# Antibody Fv designs against a DUF211 domain-containing protein

The target was a DUF211 domain-containing protein from unclassified Candidatus Bathyarchaeota.

Target sequence: MVKKGIRHIVLDVLKPHQPGLPEFAEYICELKEVNRADVSLIEMDERTDSLKVVIDGNSVNFENLKEHISKIGAVIHSVDQVIVEEYPSRQQ

Starting Fv, numbered sequentially along each chain: VH: QVQLQQSGAELVKPGASVKLSCKASGYTFTFLIIYWVKQRPGQGLEWIGEILLGTGTTNFNEKFKSKATLTVDKSSSTAYMQLSSLTSEDSAVYYCTRMKRFYYWGQGTLVTVSA VL: DIQMTQSPASLSVSVGETVTITCRASENIEDALAWYQQKQGKSPQLLVYAADYLEDGVPSRFSGSGSGTQYSLKINSLQSEDFGSYYCQHSLYNQITFGGGTKLEIK

Predicted complex (target, then binder):
Amino acid sequence: MVKKGIRHIVLDVLKPHQPGLPEFAEYICELKEVNRADVSLIEMDERTDSLKVVIDGNSVNFENLKEHISKIGAVIHSVDQVIVEEYPSRQQ
Amino acid sequence: QVQLQQSGAELVKPGASVKLSCKASGYTFTFLIIYWVKQRPGQGLEWIGEILLGTGTTNFNEKFKSKATLTVDKSSSTAYMQLSSLTSEDSAVYYCTRMKRFYYWGQGTLVTVSA
Amino acid sequence: DIQMTQSPASLSVSVGETVTITCRASENIEDALAWYQQKQGKSPQLLVYAADYLEDGVPSRFSGSGSGTQYSLKINSLQSEDFGSYYCQHSLYNQITFGGGTKLEIK
Repeated sequence: MVKKGIRHIVLDVLKPHQPGLPEFAEYICELKEVNRADVSLIEMDERTDSLKVVIDGNSVNFENLKEHISKIGAVIHSVDQVIVEEYPSRQQ
Repeated sequence: QVQLQQSGAELVKPGASVKLSCKASGYTFTFLIIYWVKQRPGQGLEWIGEILLGTGTTNFNEKFKSKATLTVDKSSSTAYMQLSSLTSEDSAVYYCTRMKRFYYWGQGTLVTVSA
Repeated sequence: DIQMTQSPASLSVSVGETVTITCRASENIEDALAWYQQKQGKSPQLLVYAADYLEDGVPSRFSGSGSGTQYSLKINSLQSEDFGSYYCQHSLYNQITFGGGTKLEIK
């Protein structure tokens, strides 16, 4: 049996200046399905940070990710890349 | 390693309130979501709600909105849950937990409501 | 709200047997499902996340499966340390609901 799931997703994120980048990356990794969060500052204006966020994980659920990010006042501006993979179920 | 230490057992009378604590240790976390779960004796698990330590932002199971109040002390990395207007239905073990890939649960706090 | 129906409620089995526990969701939960084990007097422990990914350190005799509204936990060649209670849990759309639980007892 094979399954499909998001393994890699690249986001353009607008966030308030707080939390800072280290705390934001740790916060994203609080989701169980997220294995790695790579957060880069792209631009900074008076009120917000514009970030590139690269997430690797196991069957990442986009709606759960979006909701999680929104809890700290950040918003997803765009989804710039998605890699979906077919993979064998762990029960094979 | 992150640990969640919960306050000790409580014996309380009907109609009273009780305040339970859950202290996170192991790392200094600025943004951590603490979840609260109820388990009545011999029964299953119920999600009560959650609180983000960094902001105090909460989200509740609708069933518990009028029963539970969640707060934080950010400086001590401690989450609190106050249960009000206690009845025998509130007699349970209450867990705090974290839904990260390490999945640490507190040891639970037994609350017994008896006349 | 999304309801979770877990079955069976209890099961009496012997060491070495194979066990399957099921959860049905009232709506598609998009594999946002976890399985927990709780031993007597202990806190629950995560076994499976995202429907079929084993948590690190969980023996390979455990496996999760399913999609959409129907999910299962299978325990092959049951060991004495596997007795206890098992719970499914969904976590979609900022909702967290546990199944009613399955108590697994030694025969």

All structures and outcomes were computed predictions rather than measurements.

## Heavy-chain F to D at position 31, K to R at 100, Y to H at 103; light-chain Y to N at 93

The sequence containing these substitutions was predicted to bind far more loosely than the start, which remained the running best. No reliable complex emerged. Heavy-chain F31 had rested against target P19 and I72, a nonpolar patch probably ill suited to aspartate, although any of the substitutions could have contributed.

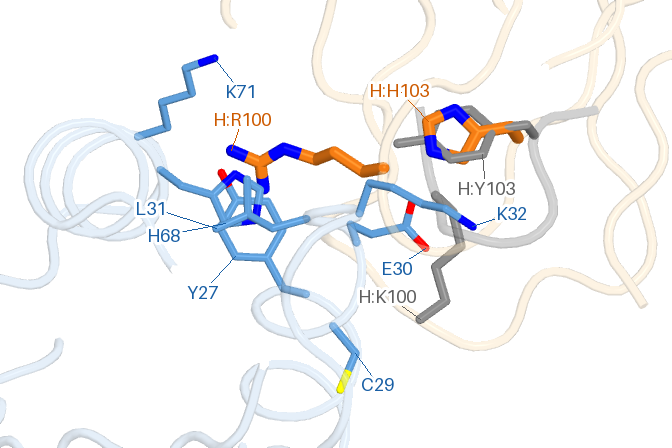
Heavy-chain K to R at position 100 and Y to H at 103, overlaid on the earlier pose near target E30 and K32, with old side chains gray, new ones orange and target residues blue. Throughout, dashed lines are the polar contacts of just the one model drawn; the text counts only contacts that most of the models share.

## Light-chain S to D at position 91, Y to K at 93, N to G at 94

These substitutions pushed predicted binding upward, giving a new running best. In CDR-L3, positions 91 and 93 kept their backbone hydrogen bonds to target N64, while G94 gave up hydrogen bonds to target E67 and K71. K93 lay against target E63, where its positive charge may have helped.

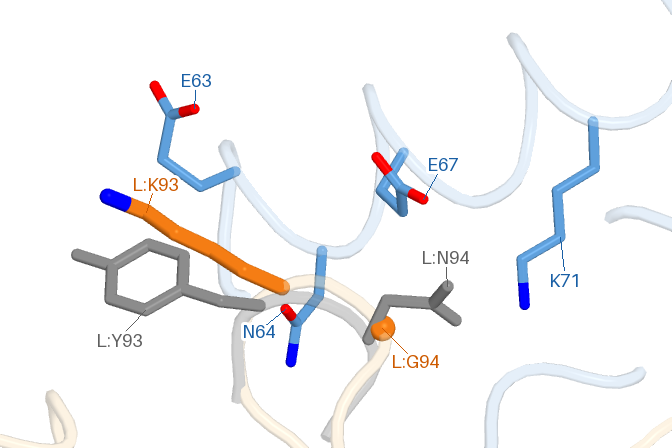
Light-chain Y to K at position 93 and N to G at 94, beside target E63, N64, E67 and K71.

## Heavy-chain K to Y at position 100, R to P at 101, Y to F at 103; light-chain E to Y at 30

In a word, the predicted effect was neutral, and the running best stood. In CDR-H3, Y100 formed backbone hydrogen bonds with target E30 and K32, and P101 and F103 contacted K32. Lost hydrogen bonds, from heavy-chain R101 to target N35 and light-chain D91 to target N64, may have offset these gains.

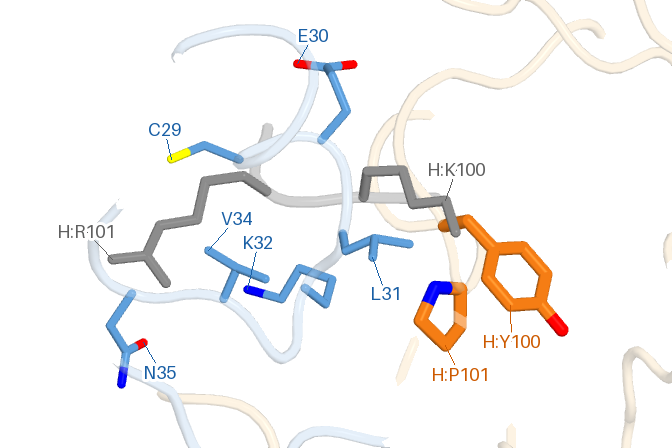
Heavy-chain K to Y at position 100 and R to P at 101, near target E30, K32 and N35.

## Heavy-chain F to Y at position 31, T to N at 57; light-chain E to L at 30, Y to K at 53

This sequence was predicted to bind more tightly and became the running best. Heavy-chain Y31 stayed on target P19 but exchanged Y27 and I72 for E23, a plausible neighbor for its hydroxyl. Heavy-chain N57 only grazed target K71. Light-chain K53 gained a hydrogen bond to target Y87, and L30 bonded to target N61 through its backbone. No single substitution could be credited.

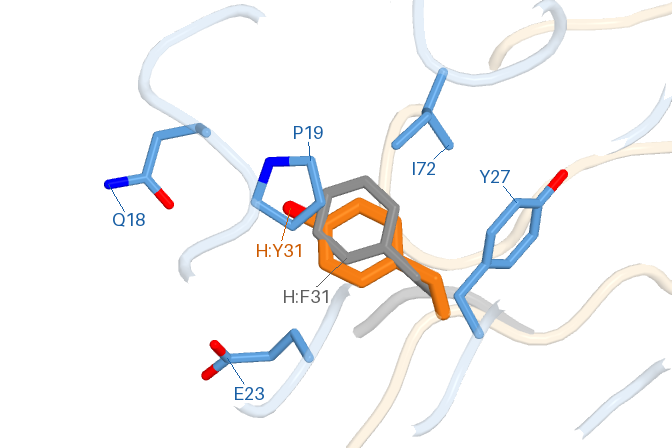
Heavy-chain F to Y at position 31, among target P19, E23, Y27 and I72.

## Heavy-chain Y to D at position 27, E to R at 50, L to Q at 52; light-chain K to R at 53

These substitutions drove predicted binding sharply downward and were discarded. The complex could not be modelled with confidence. In CDR-H2, E50 had formed a salt bridge with target K71, which arginine would probably repel, and L52 had offered target I72 a nonpolar partner.

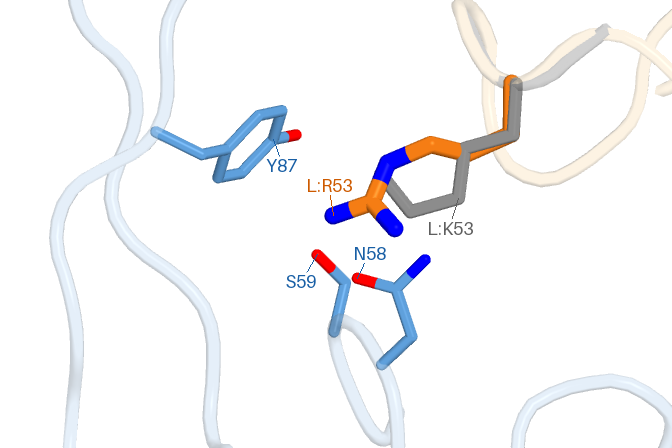
Light-chain K to R at position 53, overlaid on the earlier pose near target N58, S59 and Y87.

## Heavy-chain I to T at position 33; light-chain D to T at 52, L to I at 92

The prediction was much worse, with no dependable pose, and the running best was retained. Heavy-chain I33 had packed against target Y27, while light-chain D52 had paired with target K3 and hydrogen-bonded to Y87. Threonine offered less nonpolar surface at the first site and no charge at the second, but these possible costs could not be separated.

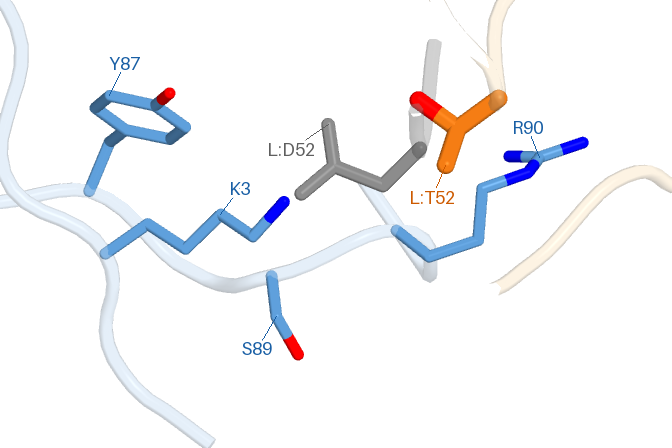
Light-chain D to T at position 52, near target K3, Y87 and S89.

## Heavy-chain K to Q at position 100; light-chain E to S at 55

This sequence was predicted to bind about as tightly as the running best and was not adopted. Heavy-chain Q100 removed a positive charge near target K71 and contacted L31, whereas light-chain S55 lost the salt bridge to target K32. The effects may have cancelled, or both may have been small.

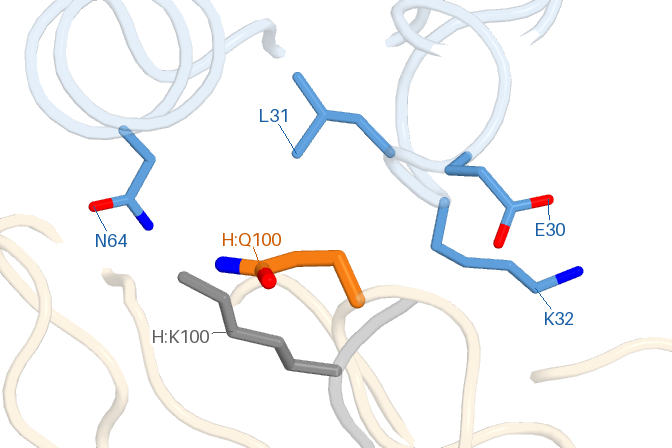
Heavy-chain K to Q at position 100, beside target E30, L31 and K32.

## Heavy-chain Y to H at position 27, I to Y at 33, L to I at 52; light-chain L to N at 30

These substitutions moved predicted binding downward and were dropped. Heavy-chain Y33 added hydrogen bonds to target Y27 and H68, I52 contacted target K71 instead of I72, and heavy-chain H27 made no lasting contact. Light-chain N30 preserved the backbone bond to target N61. The contacts did not clearly explain the decline.

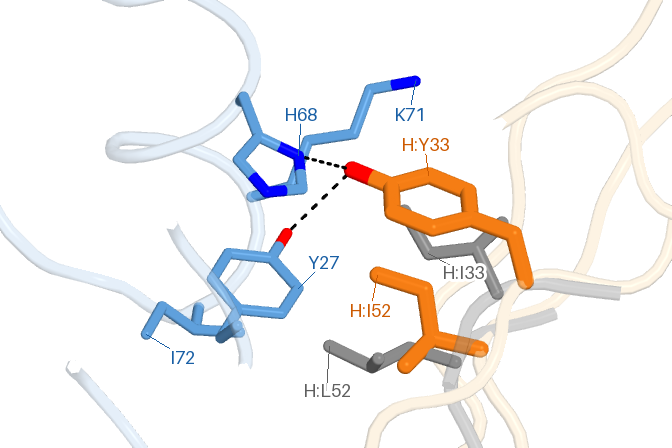
Heavy-chain I to Y at position 33 and L to I at 52, facing target Y27, H68, K71 and I72.

## Heavy-chain R to P at position 101; light-chain Q to R at 95

In a word, the prediction was better, and this design became the running best. Heavy-chain R101 had touched target E30 but held a positive charge near K71. P101 instead packed against target K32, which also gained contact with heavy-chain M99 and a backbone hydrogen bond with K100. Proline may have relieved repulsion and stiffened CDR-H3, although it had brought no net gain in an earlier combination. Light-chain R95 made no steady target contact, but an indirect contribution remained possible.

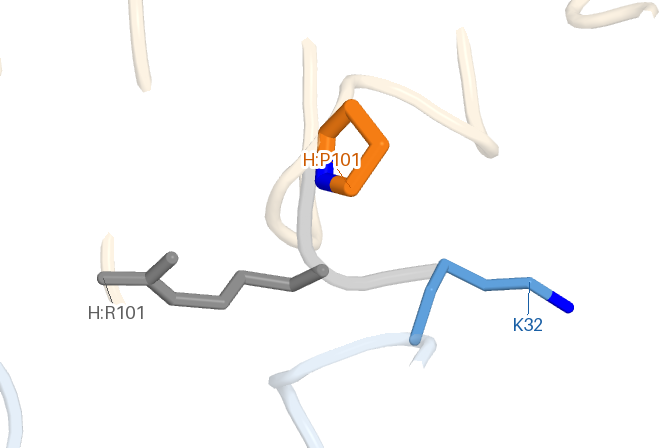
Heavy-chain R to P at position 101 beside target K32, with the old binder overlaid on the new pose.

## Heavy-chain L to Y at position 52, M to F at 99, Y to A at 103; light-chain A to P at 32

This sequence was predicted to bind far more loosely and was set aside. Heavy-chain Y52 contacted target Y27 and I72, F99 remained against target E30 and K32, and A103 also met K32. Light-chain D52 and K53, however, both lost hydrogen bonds to target Y87. The bulkier residues or the CDR-L1 proline may have shifted the Fv.

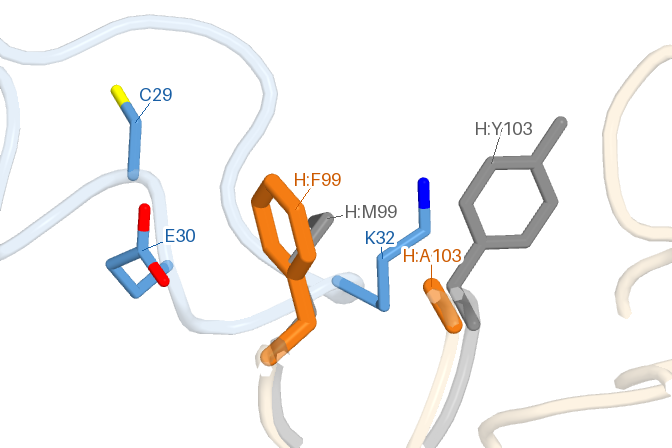
Heavy-chain M to F at position 99 and Y to A at 103, near target E30 and K32.

## Heavy-chain R to E at position 98, P to W at 101

This pair pushed predicted binding steeply downward, leaving the running best in place. No credible pose was obtained. Heavy-chain R98 had formed a salt bridge with target E30, so glutamate probably turned attraction into repulsion. Tryptophan may also have crowded target K32.

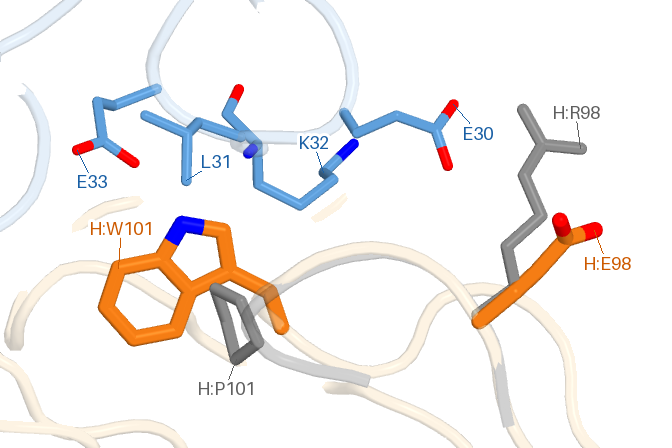
Heavy-chain R to E at position 98 and P to W at 101, overlaid on the earlier pose near target E30 and K32.

## Heavy-chain T to P at position 28, F to Y at 29, R to H at 98; light-chain L to P at 92

The predicted outcome was worse, and the design was not kept. Heavy-chain Y29 extended its contacts to target P22, but the largely uncharged H98 lost the salt bridge to target E30. Light-chain L30, D91 and K93 lost their backbone hydrogen bonds to target N61 and N64, possibly because P92 reshaped CDR-L3.

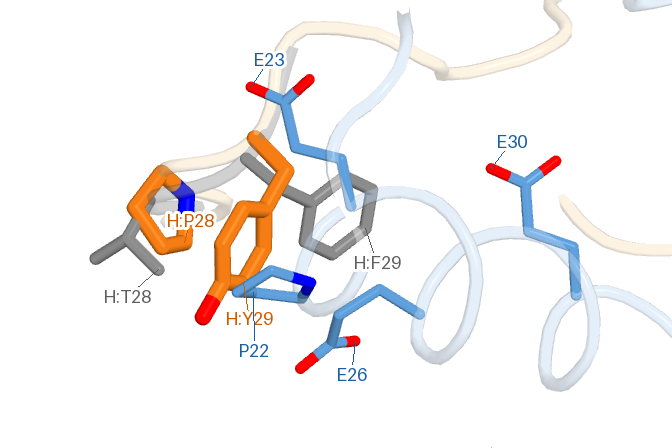
Heavy-chain T to P at position 28 and F to Y at 29, near target P22, E23 and E26.

## Heavy-chain F to Y at position 29, N to K at 59, Y to N at 103

This sequence was predicted to bind with essentially unchanged tightness, so the running best stood. Heavy-chain K59 gained a salt bridge to target E67, while Y29 kept target E26 but lost E23. N103, like the tyrosine before it, only brushed target K32. The added charge pair brought no net benefit in this combination.

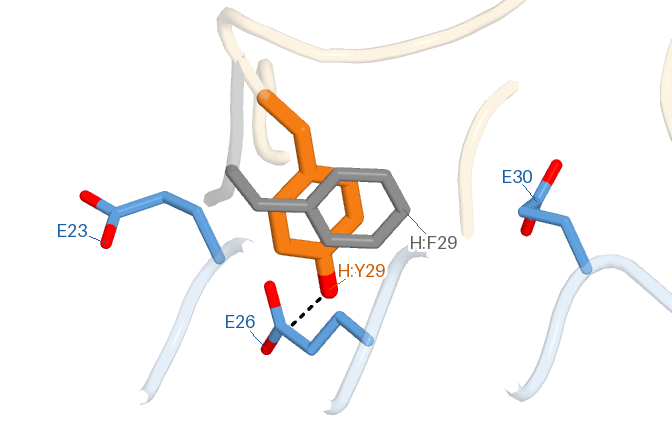
Heavy-chain F to Y at position 29, beside target E23 and E26.

## Light-chain D to W at position 52, K to F at 53

This pair left predicted binding roughly level and was not carried forward. In CDR-L2, W52 lay against target K3 and F53 against target N58, S59 and Y87, but their predecessors' salt bridge and hydrogen bonds were gone. Aromatic packing apparently compensated, perhaps aided by a hydrogen bond from light-chain Y49 to target N58.

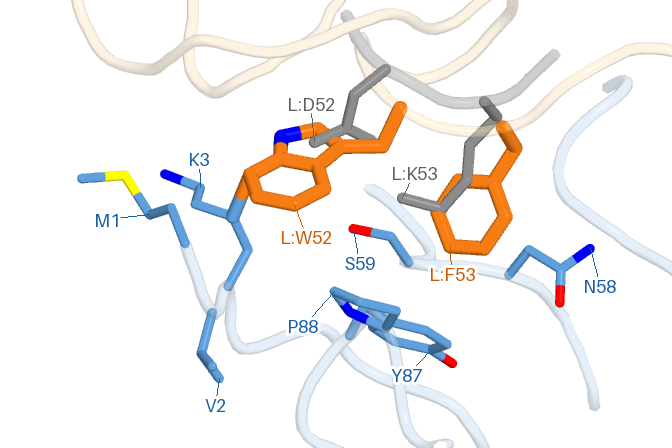
Light-chain D to W at position 52 and K to F at 53, near target K3, N58, S59 and Y87.

## Heavy-chain F to I at position 29, P to E at 101; light-chain L to G at 92

The prediction was much worse, and the running best was unchanged. Heavy-chain I29 lost the ring's contacts with target E23 and E26. Despite its complementary charge, heavy-chain E101 scarcely reached target K32, and M99 lost contact with that lysine. Removing proline and introducing glycine may have loosened both CDR3 loops.

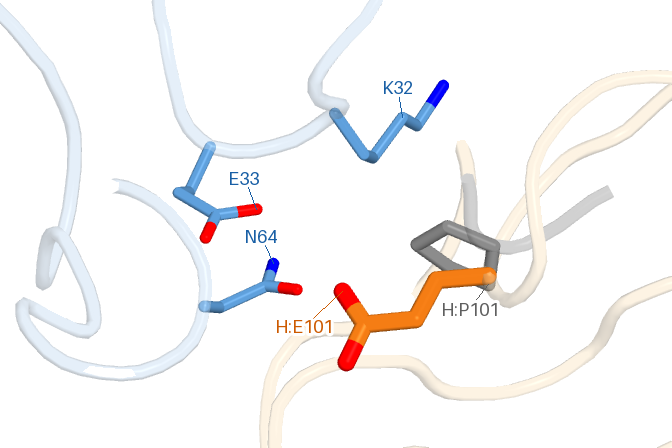
Heavy-chain P to E at position 101, near target K32 and E33.

## The final design and the target's preferences

The best design overall combined the three retained sets of substitutions and was predicted to bind far better than the start, with a confidently modelled interface.

Final sequence: VH: QVQLQQSGAELVKPGASVKLSCKASGYTFTYLIIYWVKQRPGQGLEWIGEILLGTGNTNFNEKFKSKATLTVDKSSSTAYMQLSSLTSEDSAVYYCTRMKPFYYWGQGTLVTVSA VL: DIQMTQSPASLSVSVGETVTITCRASENILDALAWYQQKQGKSPQLLVYAADKLEDGVPSRFSGSGSGTQYSLKINSLQSEDFGSYYCQHDLKGRITFGGGTKLEIK

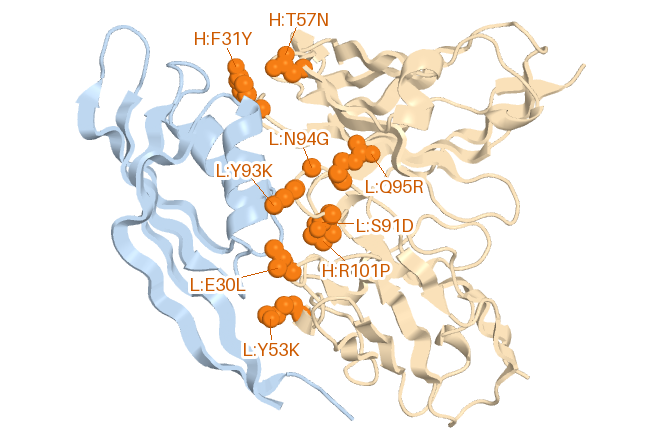
The final complex, with the target pale blue, the binder pale orange and side chains differing from the start shown as orange spheres.

Because substitutions were made in groups, individual preferences remained inferences. On the heavy chain, the predictions favored R98 opposite target E30, E50 opposite target K71, and M99 and P101 against target K32. They also favored aromatic residues at positions 29 and 31, against target E23, E26 and P19, and isoleucine at 33 against target Y27.

On the light chain, they favored backbone hydrogen bonds from positions 30, 91 and 93 to target N61 and N64, with lysine at 93 beside target E63. The surface around target K3 and Y87 accepted either a charged or an aromatic pair at positions 52 and 53.

The predictions argued against reversing the charge at heavy-chain 50 or 98, removing the ring at 29 or 31, or placing tryptophan or glutamate at 101. Every design that replaced heavy-chain I33 or L52, or light-chain L92, also had weaker predicted binding, even when it added contacts.